Substitutions in an antibody Fv against a Microgenomates lysyl-tRNA synthetase

The target is lysyl-tRNA synthetase from the Microgenomates group, possibly a single domain of it.

Target sequence: MASRLEEILKEREKKIETLKLMGIDLYPARSEKEAENREVVENFGKYEGKEMTLAGRIMAWREHGKLIFGQIQDQSGRIQLFIRADEMGSTDKEKQTIGFKDLELLDIGDFIQATGLVVKTRTGEVSLQVKEIKIPTRMKPSASGIWIS

Starting Fv, numbered sequentially along each chain: VH: QVQLQQSGPGLVKPSQTLSLTCGISGDSVSSSDYAWNWLRQSPSRGLEWLGRTQYRSSWRNDYAVSMKSRITINPDTSRNQFSLQLNSVTPEDTAVYYCAREGGGSGSGPVEAFGVWGRGTLVTVSS VL: QSVLTQPPSASGTPGQRVTISCSGSSSINSNYYVNWYQQVPGKPPKLLIYYNDDRPSGVSDRFSGSKSGTSASLAISGLQSEDEADYYCEALNVFKPTAVFGGGTKLTVL

Folding the sequences together gives this model.
């Protein structure tokens, strides 16, 4: 049990170092999220087909070849991420976006921001069809001193 | 250890209703992880998807466009089964009928494929 | 009423690699994923490949799938006599409940 925990921590450290070498900023910051996850899930008709930026901690992550089904949770609840390799680009240092093949560098519990279209999958699950994944970066204080959330 | 056990008559007269039942062991028909499907197979048409029932906050039924005027699929939670009724059958409805579970295999997750099948029931429509 | 086209038959000798194609311009595009099933005579279909190229646990890595444009392929490497069966592709729409099957390919091991 203790040695298994040490192995898990070492693998997370390797993933973090890999992201740093790719130029991804790993410091937590306020996200650009536009709504609470529950608001989107419970009001699908209002959000259907809109491009939305949502955020939360990764609670589930299931890979099936070129598809990933994830879940992110904010204070309000969870929403499914529907991630297709064909809809994502490569990791981009300037945009600070993480590409499909580099998503394996993320772990359960990581805080992420996802941008995509609000859809239902064939199971009826309200989901975000993801175009971009970011680790939110720290935003500078505005001149008025108001933090942007 | 999920098993699907089919039952129902193997001979049906034209214009009558074909009725089949699929019993489920090892899972619940009301589990939100899965959808419960009917399919059929004949030499002339091959495999055809007929429809499904699933529970996600409420019961939802989906039917193939070609079938939806004649087909009903009903869950029965008290018996842990789901049924197929196909009205006004003709000899063209002669086929082996299968029930199948759609969804995650041995674990939870969105495996959108027919991973567990019943053994099949040959239904012959003849006078 | 979309149709998936498969060759009606395929053959190979033990140890060879065989591919089975599945095509359908309206039924295989970016909103569709392809599953593959093996059917031994007298038995129900068995899932071999889902989401284009993923294998369920218990399926040999001799089976592999691929999808490109409006077509998909099932490959069987190291062909064995027990691979003699019918093989079906299925197109799954990721947003709708519909499922469409190919006509099947009878594989003979010579």
């Amino acid at each position: 049990m203790a040695s298994r925990l040490e192995e898990i921590l070492k693998e997370r450290e390797k993933k973090i170092e890999t992201l740093k070498l790719m130029g991804i900023d790993l410091y937590p910051a306020r996200s650009e999220k536009e709504a609470e996850n529950r608001e989107v899930v419970e009001n699908f008709g209002k959000y259907e087909g809109k491009e939305m930026t949502l955020a939360g901690r990764i609670m589930a992550w299931r890979e099936h070849g070129k598809l990933i089904f994830g879940q992110i949770q904010d204070q309000s609840g969870r929403i499914q991420l529907f991630i297709r390799a064909d809809e994502m680009g490569s990791t981009d240092k300037e945009k600070q976006t993480i590409g499909f093949k580099d998503l394996e560098l993320l772990d359960i519990g990581d805080f992420i921001q996802a941008t995509g279209l609000v859809v239902k999958t064939r199971t009826g699950e309200v989901s975000l069809q993801v175009k971009e994944i970011k680790i939110p970066t720290r935003m500078k204080p505005s001149a008025s001193g108001i933090w942007i959330s | 250890q999920v098993q699907l056990q089919q039952s129902g008559p193997g001979l049906v007269k034209p214009s009558q209703t074909l009725s089949l039942t699929c019993g489920i062991s090892g899972d619940s028909v009301s589990s939100s992880d899965y959808a419960w499907n009917w399919l059929r197979q004949s030499p002339s048409r091959g495999l055809e998807w007929l429809g499904r029932t699933q529970y996600r906050s409420s019961w939802r039924n989906d039917y193939a466009v070609s079938m939806k005027s004649r087909i009903t699929i009903n869950p029965d939670t008290s018996r842990n089964q789901f049924s197929l009724q196909l009205n006004s059958v003709t000899p063209e409805d002669t086929a082996v009928y299968y029930c199948a579970r759609e969804g995650g295999g041995s674990g939870s997750g969105p495996v959108e494929a027919f991973g567990v099948w019943g053994r099949g029931t040959l239904v012959t429509v003849s006078s | 009423q979309s149709v998936l086209t498969q060759p009606p038959s395929a053959s190979g000798t033990p140890g060879q690699r065989v591919t089975i194609s599945c095509s359908g311009s309206s039924s295989i595009n970016s909103n569709y994923y392809v599953n593959w099933y093996q059917q031994v005579p007298g038995k129900p279909p068995k899932l071999l490949i889902y989401y284009n190229d993923d294998r369920p646990s218990g399926v040999s890595d001799r089976f592999s799938g691929s999808k490109s444009g409006t077509s998909a392929s099932l490959a069987i490497s190291g062909l064995q006599s027990e691979d003699e069966a019918d093989y079906y592709c299925e197109a799954l729409n990721v947003f709708k409940p519909t499922a469409v099957f190919g006509g099947g390919t009878k594989l003979t091991v010579l």

None of these binders has been made or assayed, so all structures and binding effects are predictions.

1. Heavy E112->D + light D54->M. In the starting design, the first reference, heavy E112 in CDR-H3 packs against target R122, and light D54 in CDR-L2 hydrogen bonds to the backbone of target G65. The candidate is a better predicted binder and becomes the reference. The shorter heavy D112 still lies against R122, while light M54 trades the hydrogen bond for packing on target H64 and G65. A flexible nonpolar chain may suit this exposed turn, though either substitution could account for the gain.

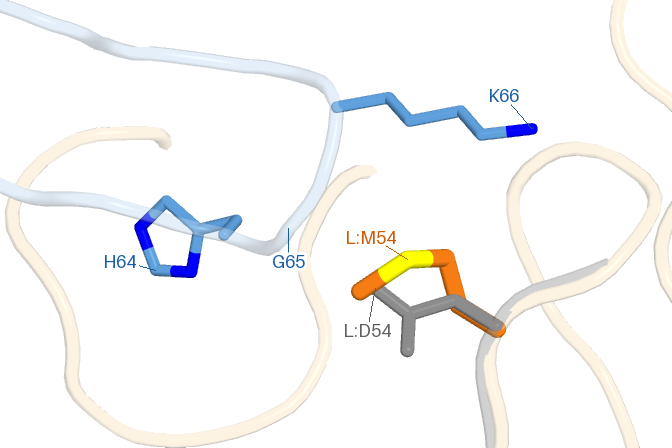
Light D54->M near target H64, G65 and K66, with the old side chain overlaid in gray, the new one in orange and target residues in blue. Each close-up shows one of several predicted models, with close polar atoms joined by dashes; the text counts only contacts that most of the models share.

2. Light M54->D + light V94->Y. Light M54 rests on target H64 and G65; light V94, in CDR-L3, packs on target F82 and shares a backbone hydrogen bond with target R122. The pair is predicted to be harmless but no improvement, and the reference stays. Light D54 only grazes the turn. Light Y94 keeps the valine's contacts and also reaches target L67 and R84, while light Y33 loses its hydrogen bond to R84 and packs on R122. Gains and losses may cancel.

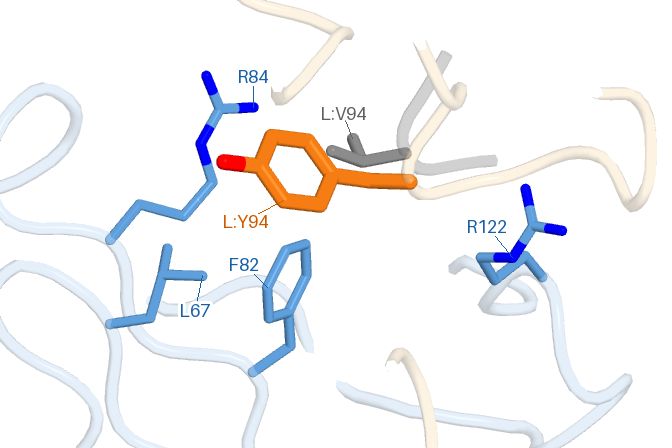
Light V94->Y with target L67, F82, R84 and R122.

3. Heavy R52->Y + heavy S106->Q. Heavy R52, in CDR-H2, hydrogen bonds to the backbone of target R122 despite their like charges, and heavy S106, in CDR-H3, brushes target R62. The combination is computed to be unfavorable and is dropped. Heavy Y52 keeps the bond without the charge, and heavy Q106 packs on target Q71 and hydrogen bonds to Q80. However, heavy Q54 and R56 lose contacts with target T123, with R56 now packing on target E125. A disturbed CDR-H2 may cost more than the glutamine adds.

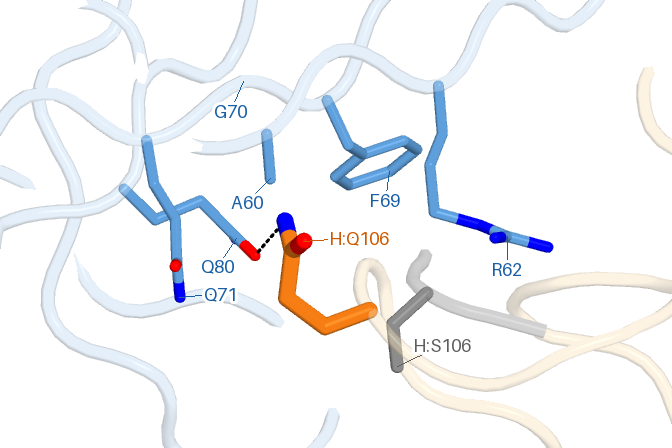
Heavy S106->Q with target A60, R62, F69, G70, Q71 and Q80.

4. Heavy R52->E + heavy R56->H. Heavy R52 bonds to the target R122 backbone, while heavy R56 packs on target T123 and forms a salt bridge with E125. This candidate is a poorer predicted binder, so the reference holds. Heavy E52 finds no lasting contact, even with a charge opposite to R122. Heavy H56 packs on and hydrogen bonds to E125 without a salt bridge, and light P97 loses its backbone bond to R122. Arginine's reach probably matters at one or both sites.

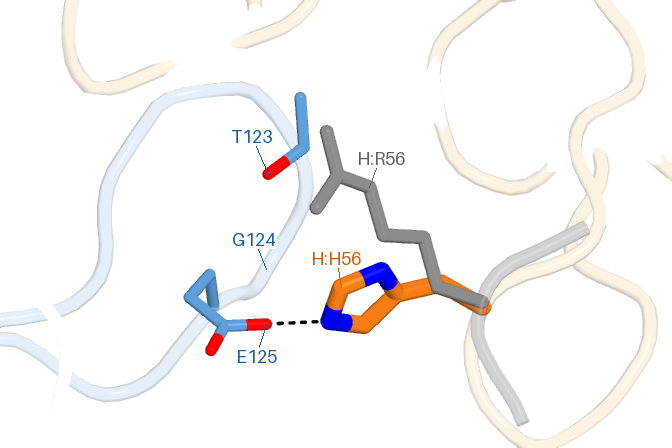
Heavy R56->H with target T123, G124 and E125.

5. Light N31->D + light Y51->F. Light N31, in CDR-L1, is at the edge of target R84, and light Y51, in CDR-L2, packs on target L67. Together the substitutions are predicted to be harmful and are not kept. Yet light D31 forms a salt bridge with R84, and light F51 packs on target H64, L67 and F69. These contacts do not explain the result.

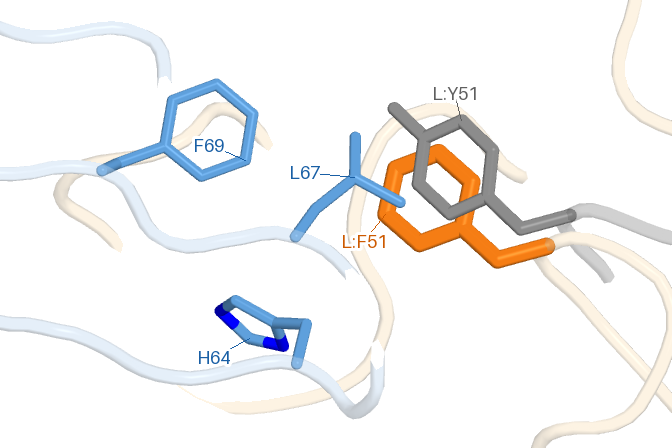
Light Y51->F with target H64, L67 and F69.

6. Heavy D112->N + light L92->S. Heavy D112 and light L92, in CDR-L3, both pack against target R122. The change is computed to be unfavorable and is set aside. Heavy N112 still packs there, light S92 hydrogen bonds to R122, and the heavy G107 backbone gains a bond to target H64, but light P97 loses its bond to R122. Removing both a nearby negative charge and leucine's nonpolar surface may leave the arginine less well seated.

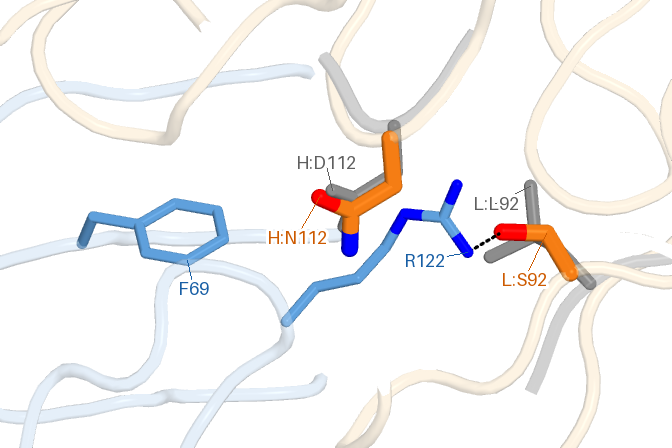
Heavy D112->N + light L92->S with target F69 and R122.

7. Heavy R56->K + light N31->R. Heavy R56 contacts target T123 and E125, and light N31 skims target R84. The result is a poorer predicted binder, and the reference is unchanged. Heavy K56 keeps the E125 salt bridge but not the T123 packing. The pose shifts, leaving light R31 loosely near target G49 and L117. The heavy chain gains contacts with target R122 and T123, but light S30 and Y33 lose their bonds to R84, and light V94 leaves target F82. Repulsion between the new arginine and R84 may drive the shift.

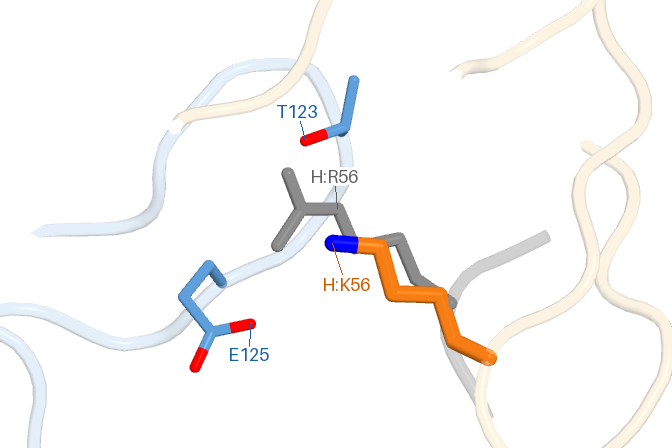
Heavy R56->K with target T123 and E125.

8. Light S30->D + light F95->D. The backbone of light S30, in CDR-L1, hydrogen bonds to target R84, and light F95, in CDR-L3, packs on target F82 and V119. The pair is predicted to be very harmful and is discarded. No reliable pose emerges, so new contacts cannot be read. Putting a carboxylate against a nonpolar patch is a plausible cause, though light D30 may contribute.

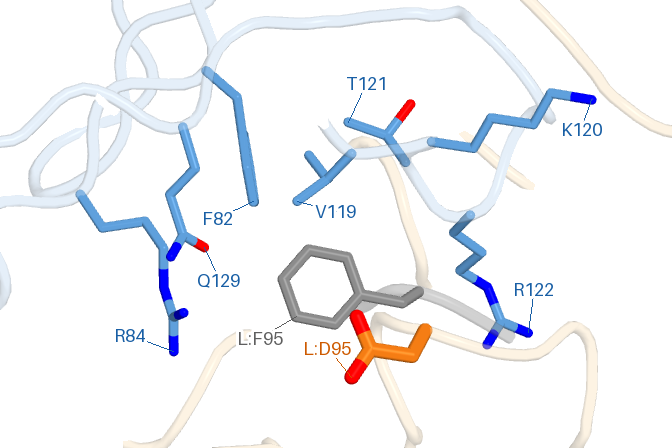
Light F95->D overlaid on the reference pose, with target F82, R84, V119, K120, T121, R122 and Q129.

9. Heavy R60->E + heavy G105->D. Heavy R60, in CDR-H2, only brushes target T123 and G124, and heavy G105, in CDR-H3, has no consistent contact. This pair is computed to be favorable, and the candidate becomes the reference. Heavy E60 stays peripheral. Heavy D105 packs on target F69, Q80, T121 and T123 and hydrogen bonds to the glutamine and threonines, whose amide and hydroxyls suit a carboxylate. That may explain the gain, but the charge reversal at heavy 60 could also help near this arginine-rich surface.

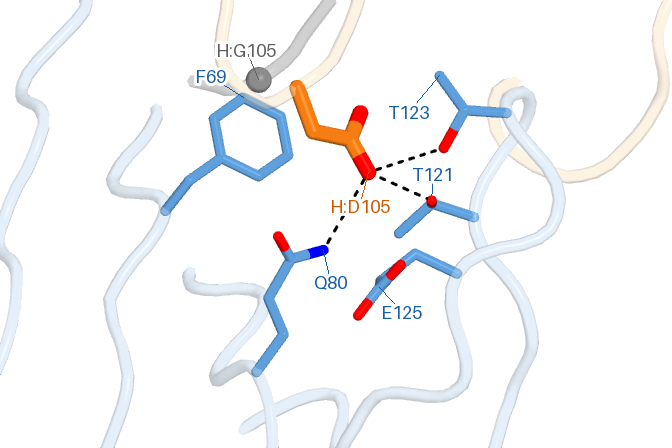
Heavy G105->D with target F69, Q80, T121, T123 and E125.

10. Light Y51->R + light F95->D. Light Y51 lies on target L67, and light F95 on target F82 and V119. The candidate is a far poorer predicted binder and is not carried forward. The complex cannot be placed with confidence. Both substitutions put charge where a ring covered nonpolar surface, and the recurrence of light D95 from candidate 8 adds to the suspicion against it.

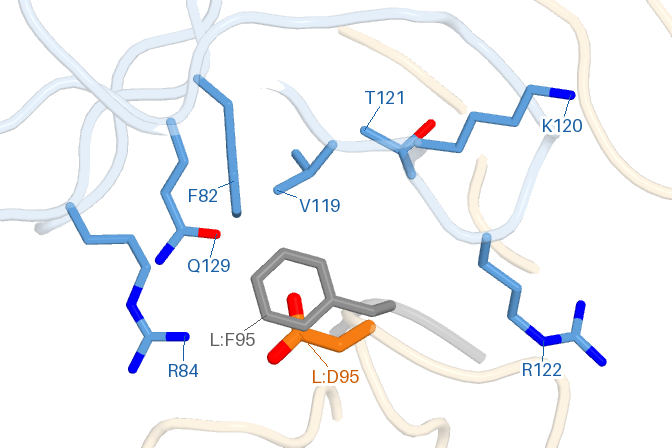
Light F95->D with target F82, R84, V119, K120, T121, R122 and Q129.

11. Light F95->I + light A99->D. Light F95 covers target F82 and V119, while light A99, also in CDR-L3, just reaches target R122. The change is computed to be strongly unfavorable, so the reference stands. Light I95 packs only on V119, and light D99 forms a salt bridge with R122. The pose shifts: heavy E102 and D105 gain contacts, but heavy R56 leaves target T123, and light S30 and Y33 lose their bonds to target R84. Isoleucine may be the wrong shape, or the aspartate may pull R122 out of position.

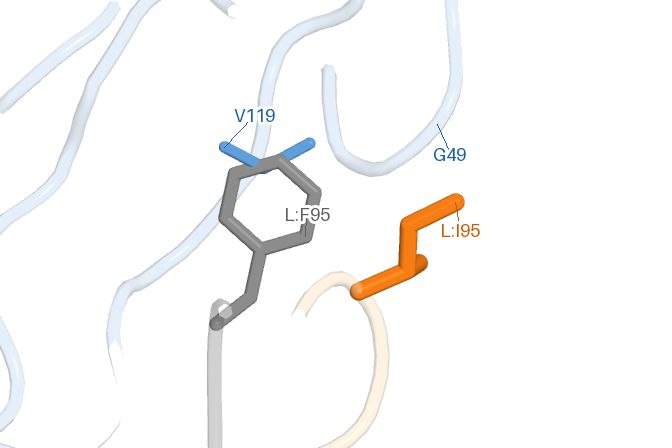
Light F95->I, with the earlier binder overlaid on the new pose, beside target G49 and V119.

12. Light K96->S + light A99->D. Light K96, in CDR-L3, hydrogen bonds through its backbone to target R122, which light A99 touches only lightly. These substitutions are predicted to be very harmful and are dropped. There is no dependable pose. Serine could in principle make the same backbone bond, so a change in loop shape is a reasonable guess. Light D99, shared with candidate 11, is suspect but never tested alone.

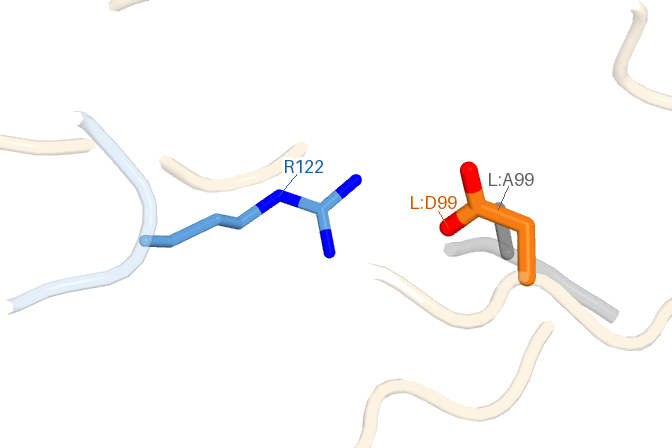
Light A99->D overlaid on the reference pose, with target R122.

13. Heavy G109->L + light F95->H. Heavy G109, in CDR-H3, grazes target H64, and light F95 sits on target F82 and V119. This is a much poorer predicted binder, and the reference remains. Heavy L109 packs on target H64 and F69; light H95 packs on target V119 and E48 and hydrogen bonds to E48. The pose shifts, adding contacts from heavy E102 and D112 but costing the same T123 and R84 contacts as in candidate 11. Phenylalanine at light 95 may help set the binder's orientation, although the added bulk at heavy 109 could also move it.

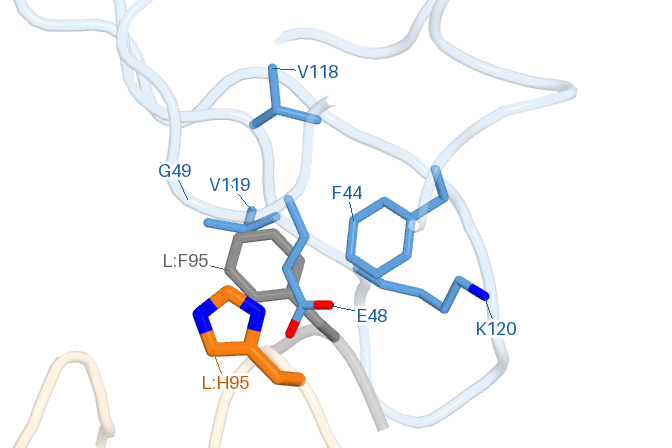
Light F95->H, with the earlier binder overlaid on the new pose, beside target F44, E48, G49, V118, V119 and K120.

14. Heavy D105->G + light L92->F. Heavy D105 packs on target F69 and bonds to Q80, T121 and T123, and light L92 packs on target R122. The pair is computed to be about neutral, and the reference is kept. Heavy G105 retains only glancing contacts, while light F92 still packs on R122. Heavy R56, E102 and D112 gain contacts with T123 or R122, and heavy R52 no longer crowds R122, but light K96 and P97 lose their bonds to it. Either these rearrangements compensate, or D105 contributes less than its contacts suggest.

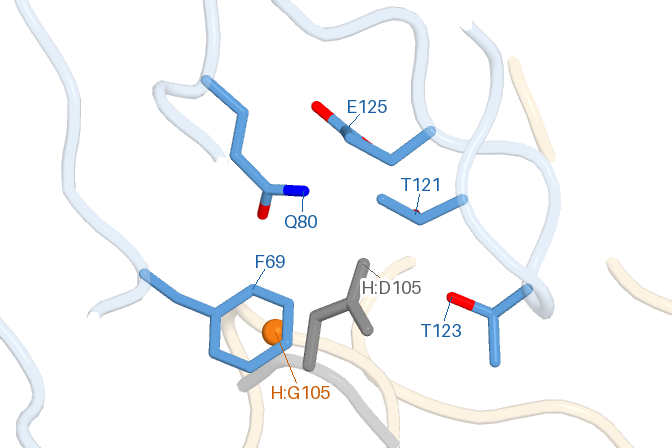
Heavy D105->G with target F69, Q80, T121, T123 and E125.

15. Heavy D112->W + light S30->K. Heavy D112 packs only on target R122, and light S30 makes a backbone hydrogen bond to target R84. The substitutions are predicted to be helpful, and this candidate becomes the reference. Heavy W112 spans target F69, F82, T121, R122 and T123. Light K30 keeps the backbone bond and adds a salt bridge with target E87. The backbones of heavy S108 and P110 gain bonds to target H64, while light F95 loses contact with F82. The indole probably fills space that the small acid left open, but its share cannot be separated from the lysine's.

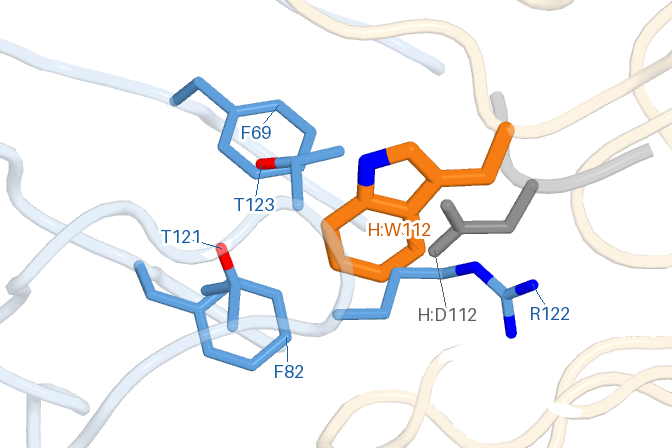
Heavy D112->W with target F69, F82, T121, R122 and T123.

16. Heavy R52->L + heavy R56->L. Heavy R52 bonds to the target R122 backbone; heavy R56 bonds to the target T123 backbone, packs on T123 and E125, and forms a salt bridge with E125. The change is computed to be strongly unfavorable and is not adopted. No credible pose results. Leucine side chains can neither hydrogen bond nor pair with a charge, which likely leaves this polar stretch of the target without partners.

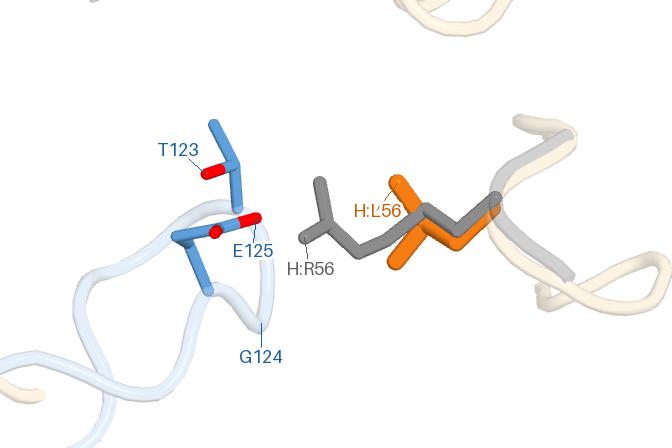
Heavy R56->L overlaid on the reference pose, with target T123, G124 and E125.

Candidate 15 is the best overall, a far better predicted binder than the start, with a confidently modelled interface. It carries heavy R60->E + heavy G105->D + heavy E112->W + light S30->K + light D54->M.

Final sequence: VH: QVQLQQSGPGLVKPSQTLSLTCGISGDSVSSSDYAWNWLRQSPSRGLEWLGRTQYRSSWENDYAVSMKSRITINPDTSRNQFSLQLNSVTPEDTAVYYCAREGGDSGSGPVWAFGVWGRGTLVTVSS VL: QSVLTQPPSASGTPGQRVTISCSGSSSINKNYYVNWYQQVPGKPPKLLIYYNDMRPSGVSDRFSGSKSGTSASLAISGLQSEDEADYYCEALNVFKPTAVFGGGTKLTVL

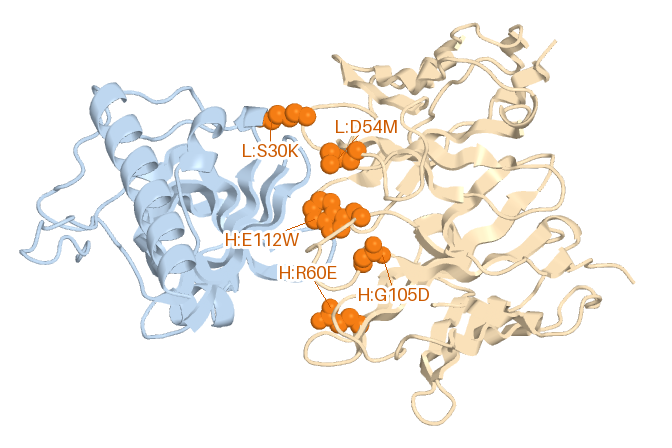
The final complex, with the target in pale blue, the binder in pale orange and side chains that differ from the start as orange spheres.

The predictions favor a binder built around target R122, held by the CDR-L3 backbone from light N93 to T98, a salt bridge from heavy E102 and packing from light L92. They favor long basic side chains at heavy 52 and 56, with arginine preferred for reaching the target R122 and T123 backbone and E125. Nonpolar surface calls for rings: tryptophan at heavy 112 against target F69 and F82, phenylalanine at light 95 on V119, and tyrosines at light 33 and 51 on L67. At the edges, the best design places methionine at light 54 on target H64 and G65, and lysine at light 30 beside target E87. Heavy E60 and D105 arrive in a favorable pair, but neither makes a firm contact in the final model.

The predictions disfavor candidates that replace light F95, put aspartate at light 99, remove either arginine at heavy 52 or 56, or shift the light chain away from target R84. A new salt bridge does not ensure better predicted binding. Because all substitutions come in pairs, each single-position preference remains an inference.